# Fitting a nanobody to a SiaC family protein

An aspartate sits midway along a helical face of the target, beside a phenylalanine and one turn from a glycine. That target is a SiaC family regulatory phosphoprotein domain-containing protein from Cytophagales.

Target sequence: MENLSIEPSKFSPQVDFDGDTGSLEIKGASFMEHPLEFYDPILAWLDQFAKVPHPKSTLKVHLSYFNSGSSGIIFDIFQLLEEKAAMSPVSIEWHVDPNDEEMLAEGEEFKECFEKLDFNIIQN

Starting nanobody: QVQLQESGGGLVQPGGSLRLSCAASGFTSDIRNMRWYRQAPGEEREFVAFIYDPRGYINYADSVKGRFTISRDNGKNTLYLQMNSLKPEDTAVYFCVALRRGSPYSWGQGTQVTVSS

Predicted structure:
Amino acid sequence: MENLSIEPSKFSPQVDFDGDTGSLEIKGASFMEHPLEFYDPILAWLDQFAKVPHPKSTLKVHLSYFNSGSSGIIFDIFQLLEEKAAMSPVSIEWHVDPNDEEMLAEGEEFKECFEKLDFNIIQN
Amino acid sequence: QVQLQESGGGLVQPGGSLRLSCAASGFTSDIRNMRWYRQAPGEEREFVAFIYDPRGYINYADSVKGRFTISRDNGKNTLYLQMNSLKPEDTAVYFCVALRRGSPYSWGQGTQVTVSS
């Protein structure tokens, strides 16, 4: 499948998904007023990616901020990867900047929601 | 192949309440989760509320937090939105939205909510 790359903007994260290696990254901030249109192609890509086994898949998420409109979509991303994890190894890395207690708490909440997913909180 | 039918909209005075329902039918086993969006005249669609009940995850838009309550009826594939303390700014078409297998999102036709004195 083709790779997905999206350049960051003032309100939206950088996205780099490599479908050959299974190396997936979302980085920056997500506080678009209307995030659904931004994430539609990302979710479509992940829906297809989740149907095919890989030796290893890793999603790195490093967000300095996300709004409530993005929360449910981030949940959707993890739900799709949990489905893939049932067929081949998947890990999530939730990267937290130093002293960012709010992002740490958000990561812990997602980790609790996805007990069957290899979900790792990485404090930098 | 998933049909979403919203109901419960109407005309209400400021400070009033409405309860919206969304019934899902068809290939409901393809539904991963459901949520509410709304669209005011001349505006883009905006997020309202999300629930994933099996994991206890709930989230609201800041503009409705404390006034709206999302819930679902287990086993009936029905999503609800209890809207209290309604304001003119809540006037919009309210859409039920499902994330489903094979396509990112399926949308209902919407139900109109009008808040005016």

Structures and outcomes here are computed, not measured, and real binding may differ. Numbering is sequential along each chain, with no antibody scheme. Each variant is compared with the parent, the best design so far.

## R35W/Y57I/R101N/Y105W

What is predicted for binding with R35W/Y57I/R101N/Y105W? Decline, and a steep one. In the parent, R35 and R101 form salt bridges with target D76 and E83, while both tyrosines cover hydrophobic patches. The variant cannot be placed reliably, and no single mutation can be blamed.

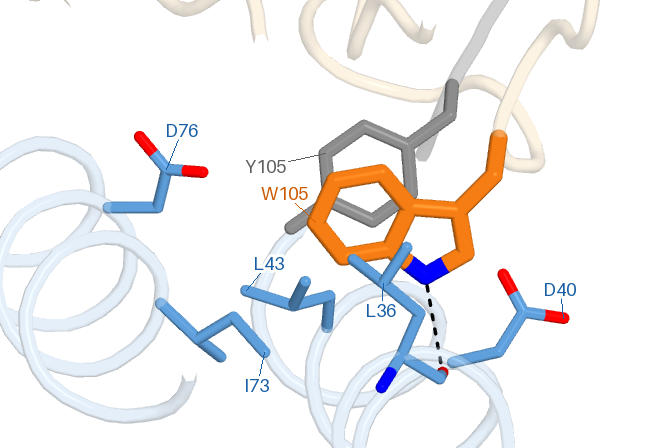
Y105W near target L36, L43 and D76, with the old side chain gray, the new one orange and target residues blue. These views use one predicted model apiece and draw its polar contacts as dashes; only those that persist from model to model count as bonds in the text.

## Y105I

Which way does predicted affinity move with Y105I? Sharply downward. Y105 in CDR3 lies against target L36 and L43 and hydrogen-bonds to D76. Isoleucine has neither ring nor hydroxyl, which may explain why no dependable binding mode emerges.

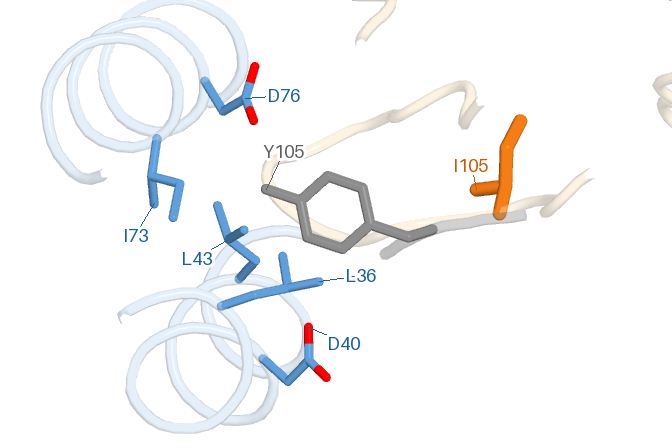
Y105I laid onto the parent's pose, near target L36, L43 and D76.

## N33D

How does N33D look for binding? Very poor, by prediction. N33 in CDR1 hydrogen-bonds to target D76 and Q79, whereas the variant's placement is uncertain. Aspartate gives up the amide's hydrogen-bond donor and probably repels D76.

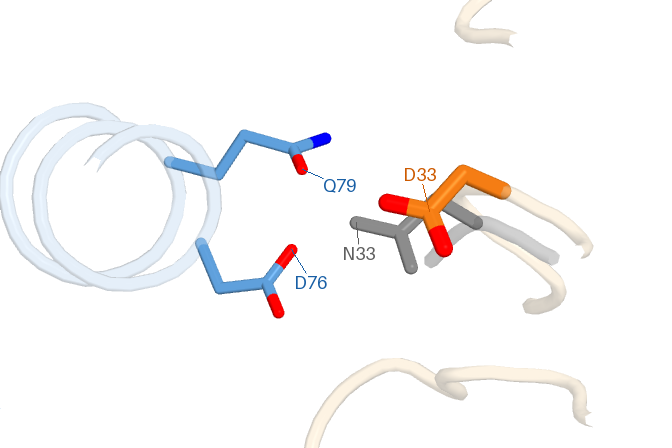
N33D beside target D76 and Q79.

## F50K

Is it true that F50K would cost binding? True, and the predicted loss is large. F50 in CDR2 rests on target G72 and F75. Lysine keeps G72 and adds a salt bridge to D76 but leaves F75, while binder Y57 trades target E109 and F110 for backbone hydrogen bonds. The new polar contacts apparently cannot replace a ring lying over glycine.

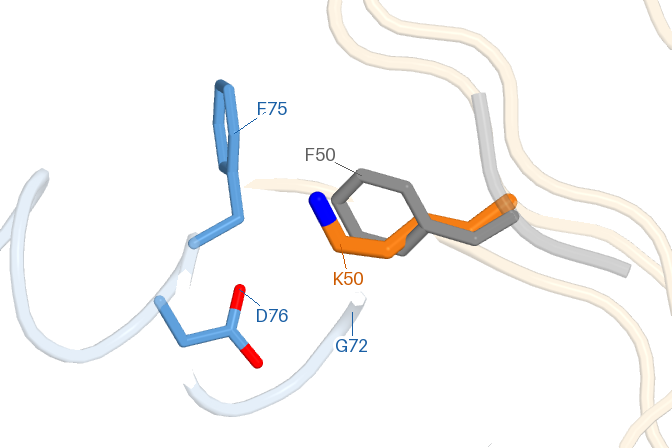
F50K with target G72, F75 and D76.

## R55Y

Does R55Y reduce predicted affinity? Yes, it does. At this CDR2 position, tyrosine keeps arginine's contact and hydrogen bond with target C113 but loses the salt bridge to E82. Charge need not be the cause, since a rigid ring may simply fit less well than a flexible chain.

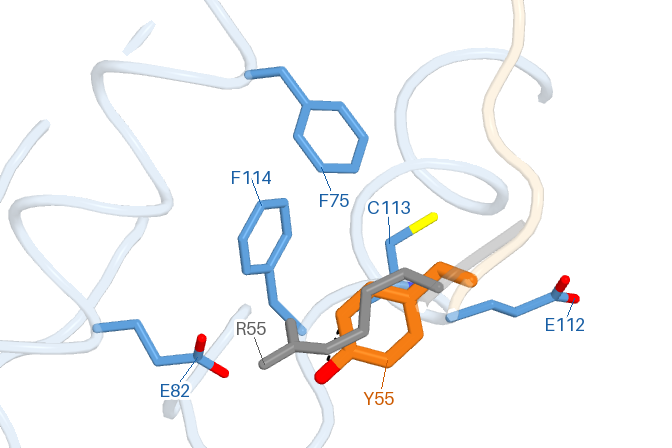
R55Y near target F75, E82 and C113.

## Y52S/R55K/R100L/G102S

Would you agree that Y52S/R55K/R100L/G102S beats the parent? Agreed, it is predicted to bind better and becomes the parent. In CDR2, S52 keeps target F75 but releases Q79. K55 retains the bonds to target E82 and C113 and now leans against F75 and F114. In CDR3, position 100 still has no lasting contact, and S102 loses glycine's backbone hydrogen bond to target D47. Lysine's packing may help, but its effect is not isolated.

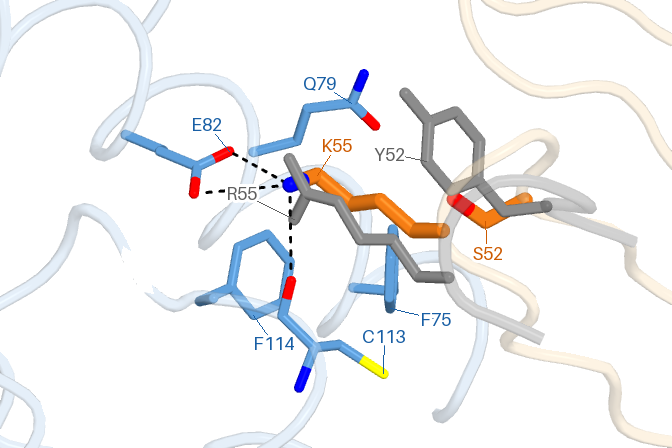
R55K and Y52S with target F75, Q79, E82, C113 and F114.

## R32T/K55Y/L99I/R101G

What verdict describes the expected effect of R32T/K55Y/L99I/R101G on binding? Decline. T32 in CDR1 exchanges salt bridges with target D47 and E83 for a hydrogen bond to Q79. Y55 meets target E82 with a hydrogen bond instead of a salt bridge. In CDR3, G101 loses the bridge to target E83, while I99 still touches D76. Removing three positive charges from an acidic interface plausibly hurts, as may the ring at 55.

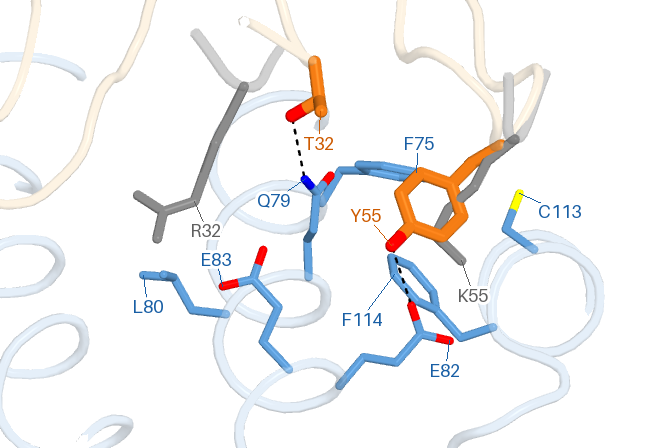
K55Y and R32T near target F75, Q79, E82 and E83.

## K55M

Where does computed affinity go with K55M? Nowhere much, so K55 stays. Methionine holds none of lysine's contacts with target F75, E82, C113 and F114. This suggests that even the salt bridge contributes little overall, perhaps because water competes for both charges.

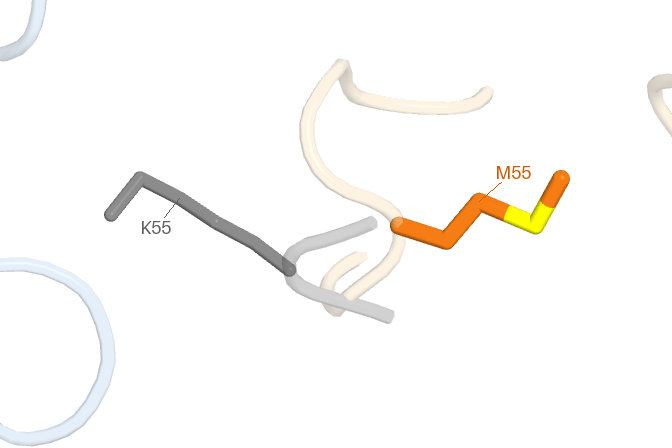
K55M, with the parent laid onto the variant's pose.

## F50T

What is the outlook for F50T? Poor; modelled binding deteriorates. Threonine only grazes target G72 and loses F75, although binder R35 gains contact with G72. The short side chain probably leaves bare much of the surface that the ring covers.

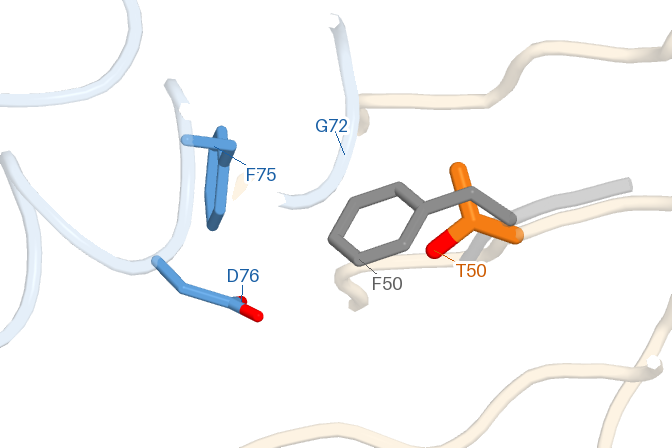
F50T beside target G72, F75 and D76.

## N33L/S52F/Y57R/V97I

Would N33L/S52F/Y57R/V97I sacrifice binding, true or false? True, much is predicted to be lost. No trustworthy pose remains, so the new contacts are unknown. Leucine cannot reproduce N33's hydrogen bonds to target D76 and Q79, a likely penalty. However, the parent's S52 and Y57 both meet target F75 and its V97 brushes L36, so the blame may be shared.

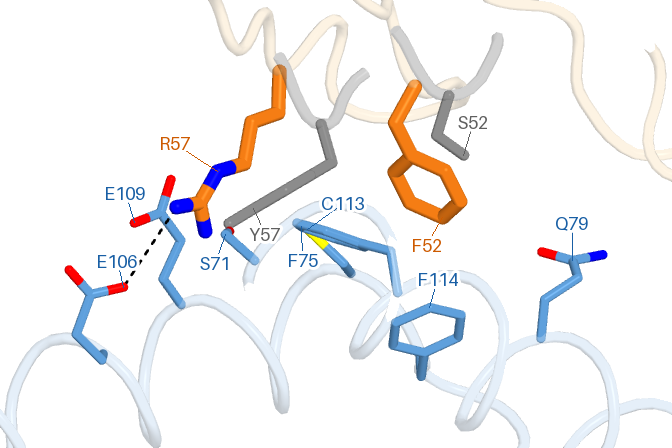
Y57R and S52F near target F75, Q79, E109 and C113.

## F50Y/Y57R/L99I/P104M

Does F50Y/Y57R/L99I/P104M lower expected affinity? Yes, greatly. R57 in CDR2 gains salt bridges to target E106 and E109, and Y50 hydrogen-bonds to S71, but both positions lose F75. I99 stays on target D76, while M104 gives up proline's contacts with D40 and A44. Uncovering F75 may outweigh the new bonds, though the four effects cannot be separated.

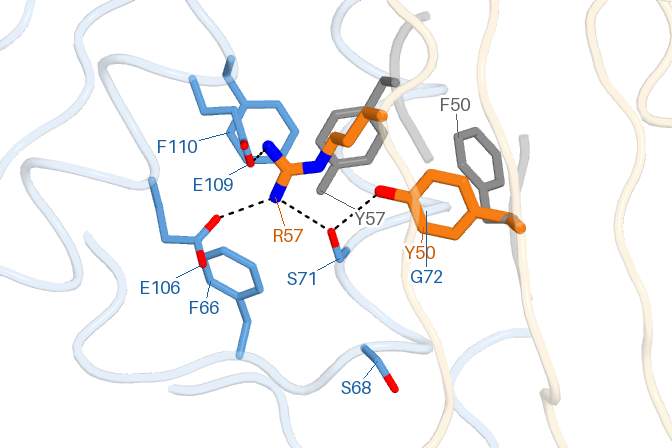
Y57R and F50Y with target S71, G72, E106 and E109.

## F50V

Is it fair to call F50V a better binder than the parent? No, it is predicted to bind far worse. Valine scarcely reaches target G72 and misses F75, and binder Y57 loses target E109. Hydrophobicity alone seems insufficient without the reach and flat face of phenylalanine.

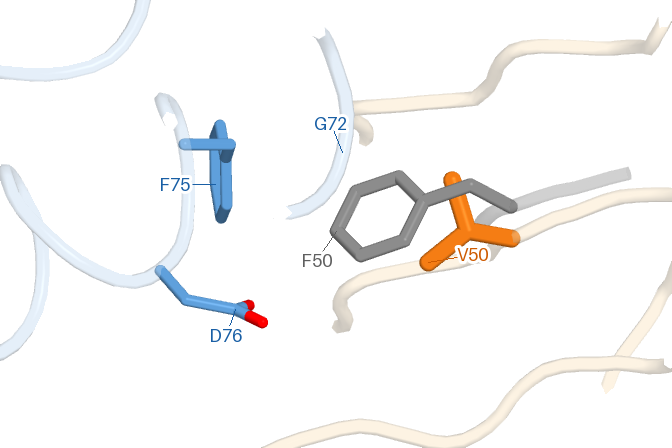
F50V near target G72, F75 and D76.

## N33Y

Which word sums up modelled binding with N33Y? Decline, by a wide margin. Tyrosine still contacts target F75 and hydrogen-bonds to Q79, but the bond to D76 disappears. Together with N33D, this points to a need for a small, neutral amide that serves both polar partners.

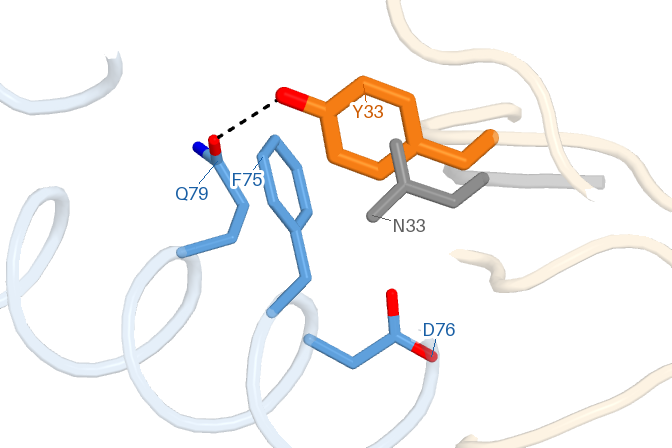
N33Y with target F75, D76 and Q79.

## R35S/F50H/S52Q/Y57R

In which direction does R35S/F50H/S52Q/Y57R take predicted affinity? Far downward. S35 in CDR1 loses the salt bridge to target D76. H50 and R57 leave target F75, though Q52 still touches it and R57 pairs with E106 and E109. The pose shifts and binder R32 loses both its salt bridges, so the damage appears widespread.

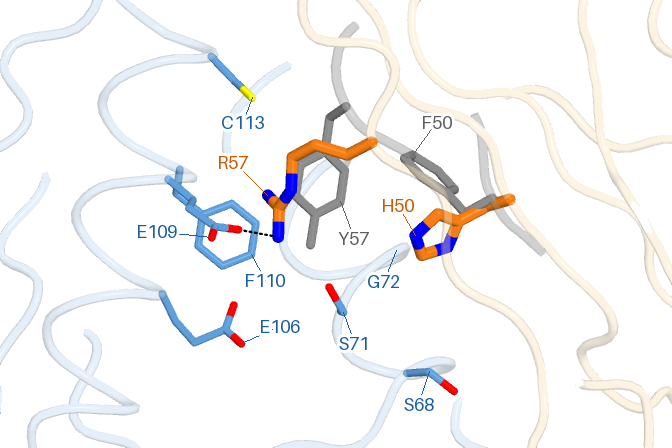
Y57R and F50H near target S71, G72, E106 and E109.

## T28V

How does binding look with T28V? Unremarkable, with the prediction about unchanged. Neither threonine nor valine holds a contact with the target from this CDR1 position, and the parent keeps T28.

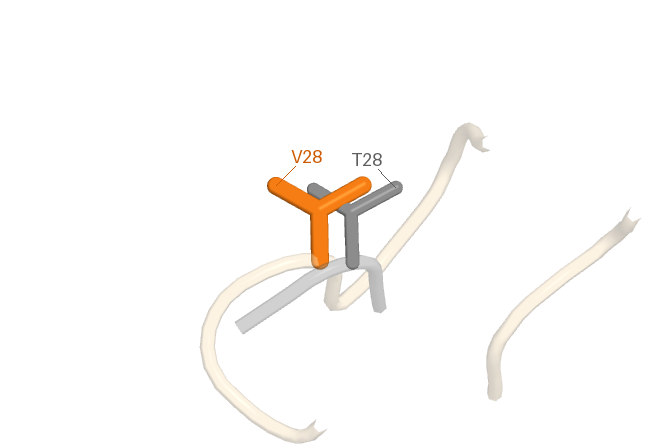
T28V, with no target residue close enough to draw.

## P104T

True or false: would P104T give up some binding? False; it is predicted to gain, and becomes the parent. Proline in CDR3 touches target D40 and A44, whereas threonine has no stable partner. Its neighbour S103, however, now settles against target D47 and hydrogen-bonds to it, while binder R32 and R101 lose their bridges to D47 and E83, respectively. Removing proline's backbone constraint may let the loop sit more comfortably.

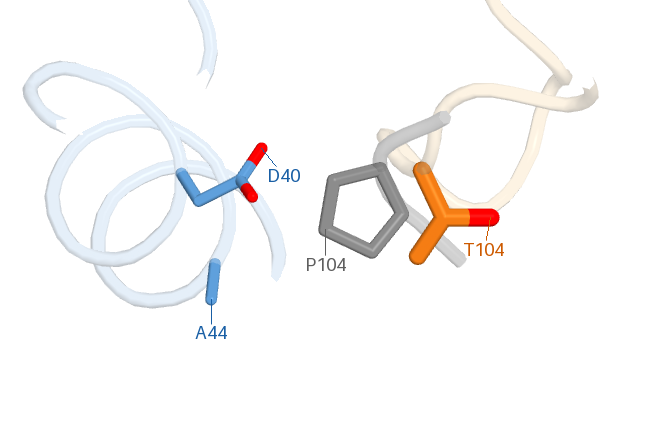
P104T near target D40 and A44.

## R32L

Does R32L weaken computed affinity? No, it leaves it much as it is, and R32 stays. Leucine replaces the salt bridge to target E83 with packing against Q79 and E83 and a backbone hydrogen bond to Q79. Binder R101 takes over the bridge, which may compensate.

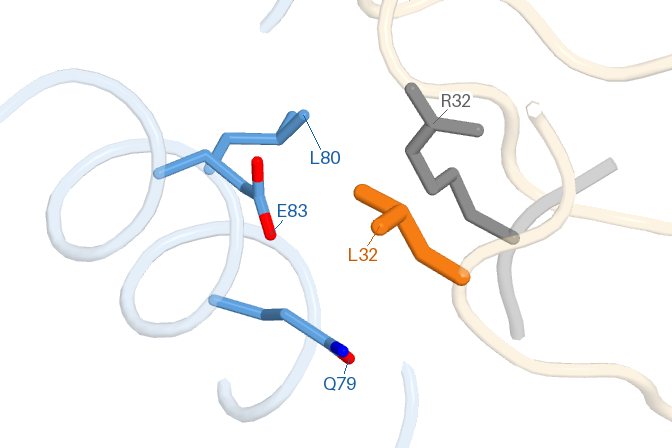
R32L beside target Q79, L80 and E83.

## P54S

Would you agree that P54S outdoes the parent? Agreed, it is expected to bind better and is kept. Proline at this CDR2 position has no persistent contact, and serine only skims target F75. Binder R35 gains a hydrogen bond to the backbone of target G72, and binder R32 meets Q79, while binder D53 loses its backbone bond to Q79. Serine's own contact does not explain the gain, though a more relaxed loop might.

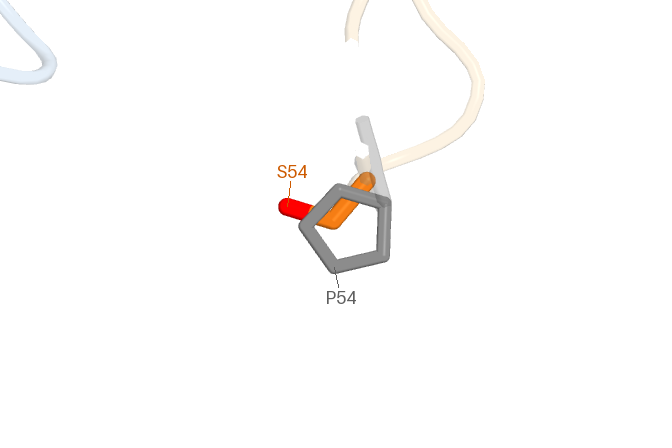
P54S, with no target residue close enough to draw.

## Y52S/P54S/R55K/R100L/G102S/P104T

The best design overall carries these six mutations and is predicted to bind far better than the starting nanobody.

Final sequence: QVQLQESGGGLVQPGGSLRLSCAASGFTSDIRNMRWYRQAPGEEREFVAFISDSKGYINYADSVKGRFTISRDNGKNTLYLQMNSLKPEDTAVYFCVALLRSSTYSWGQGTQVTVSS

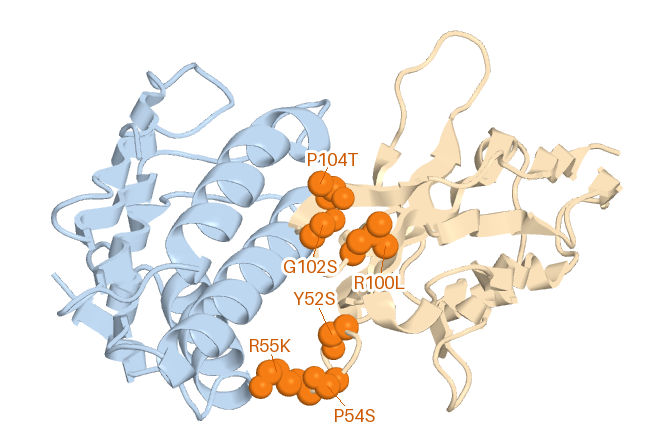
The final complex, with the target pale blue, the binder pale orange and side chains that differ from the start as orange spheres.

What does this target want from a binder? The predictions favor polar partners around target D76: an amide at binder position 33, a tyrosine at 105 and probably an arginine at 35, although R35 is never mutated alone. Beside them they favor aromatic cover, with binder F50 over target G72 and F75 and, less certainly, binder Y57 across F75, F110 and C113. In the framework, Y37 and W107 flank target L36 and F47 covers target S68 and G69, but none is tested.

The edges appear more forgiving. Binder position 32 accepts arginine or leucine, 55 accepts flexible lysine or methionine, and small polar residues are favored over proline at 54 and 104. The predictions argue against an acid or a bulky ring at 33, short or charged residues at 50, tyrosine at 55, isoleucine at 105, and trading aromatic contact with target F75 for extra salt bridges.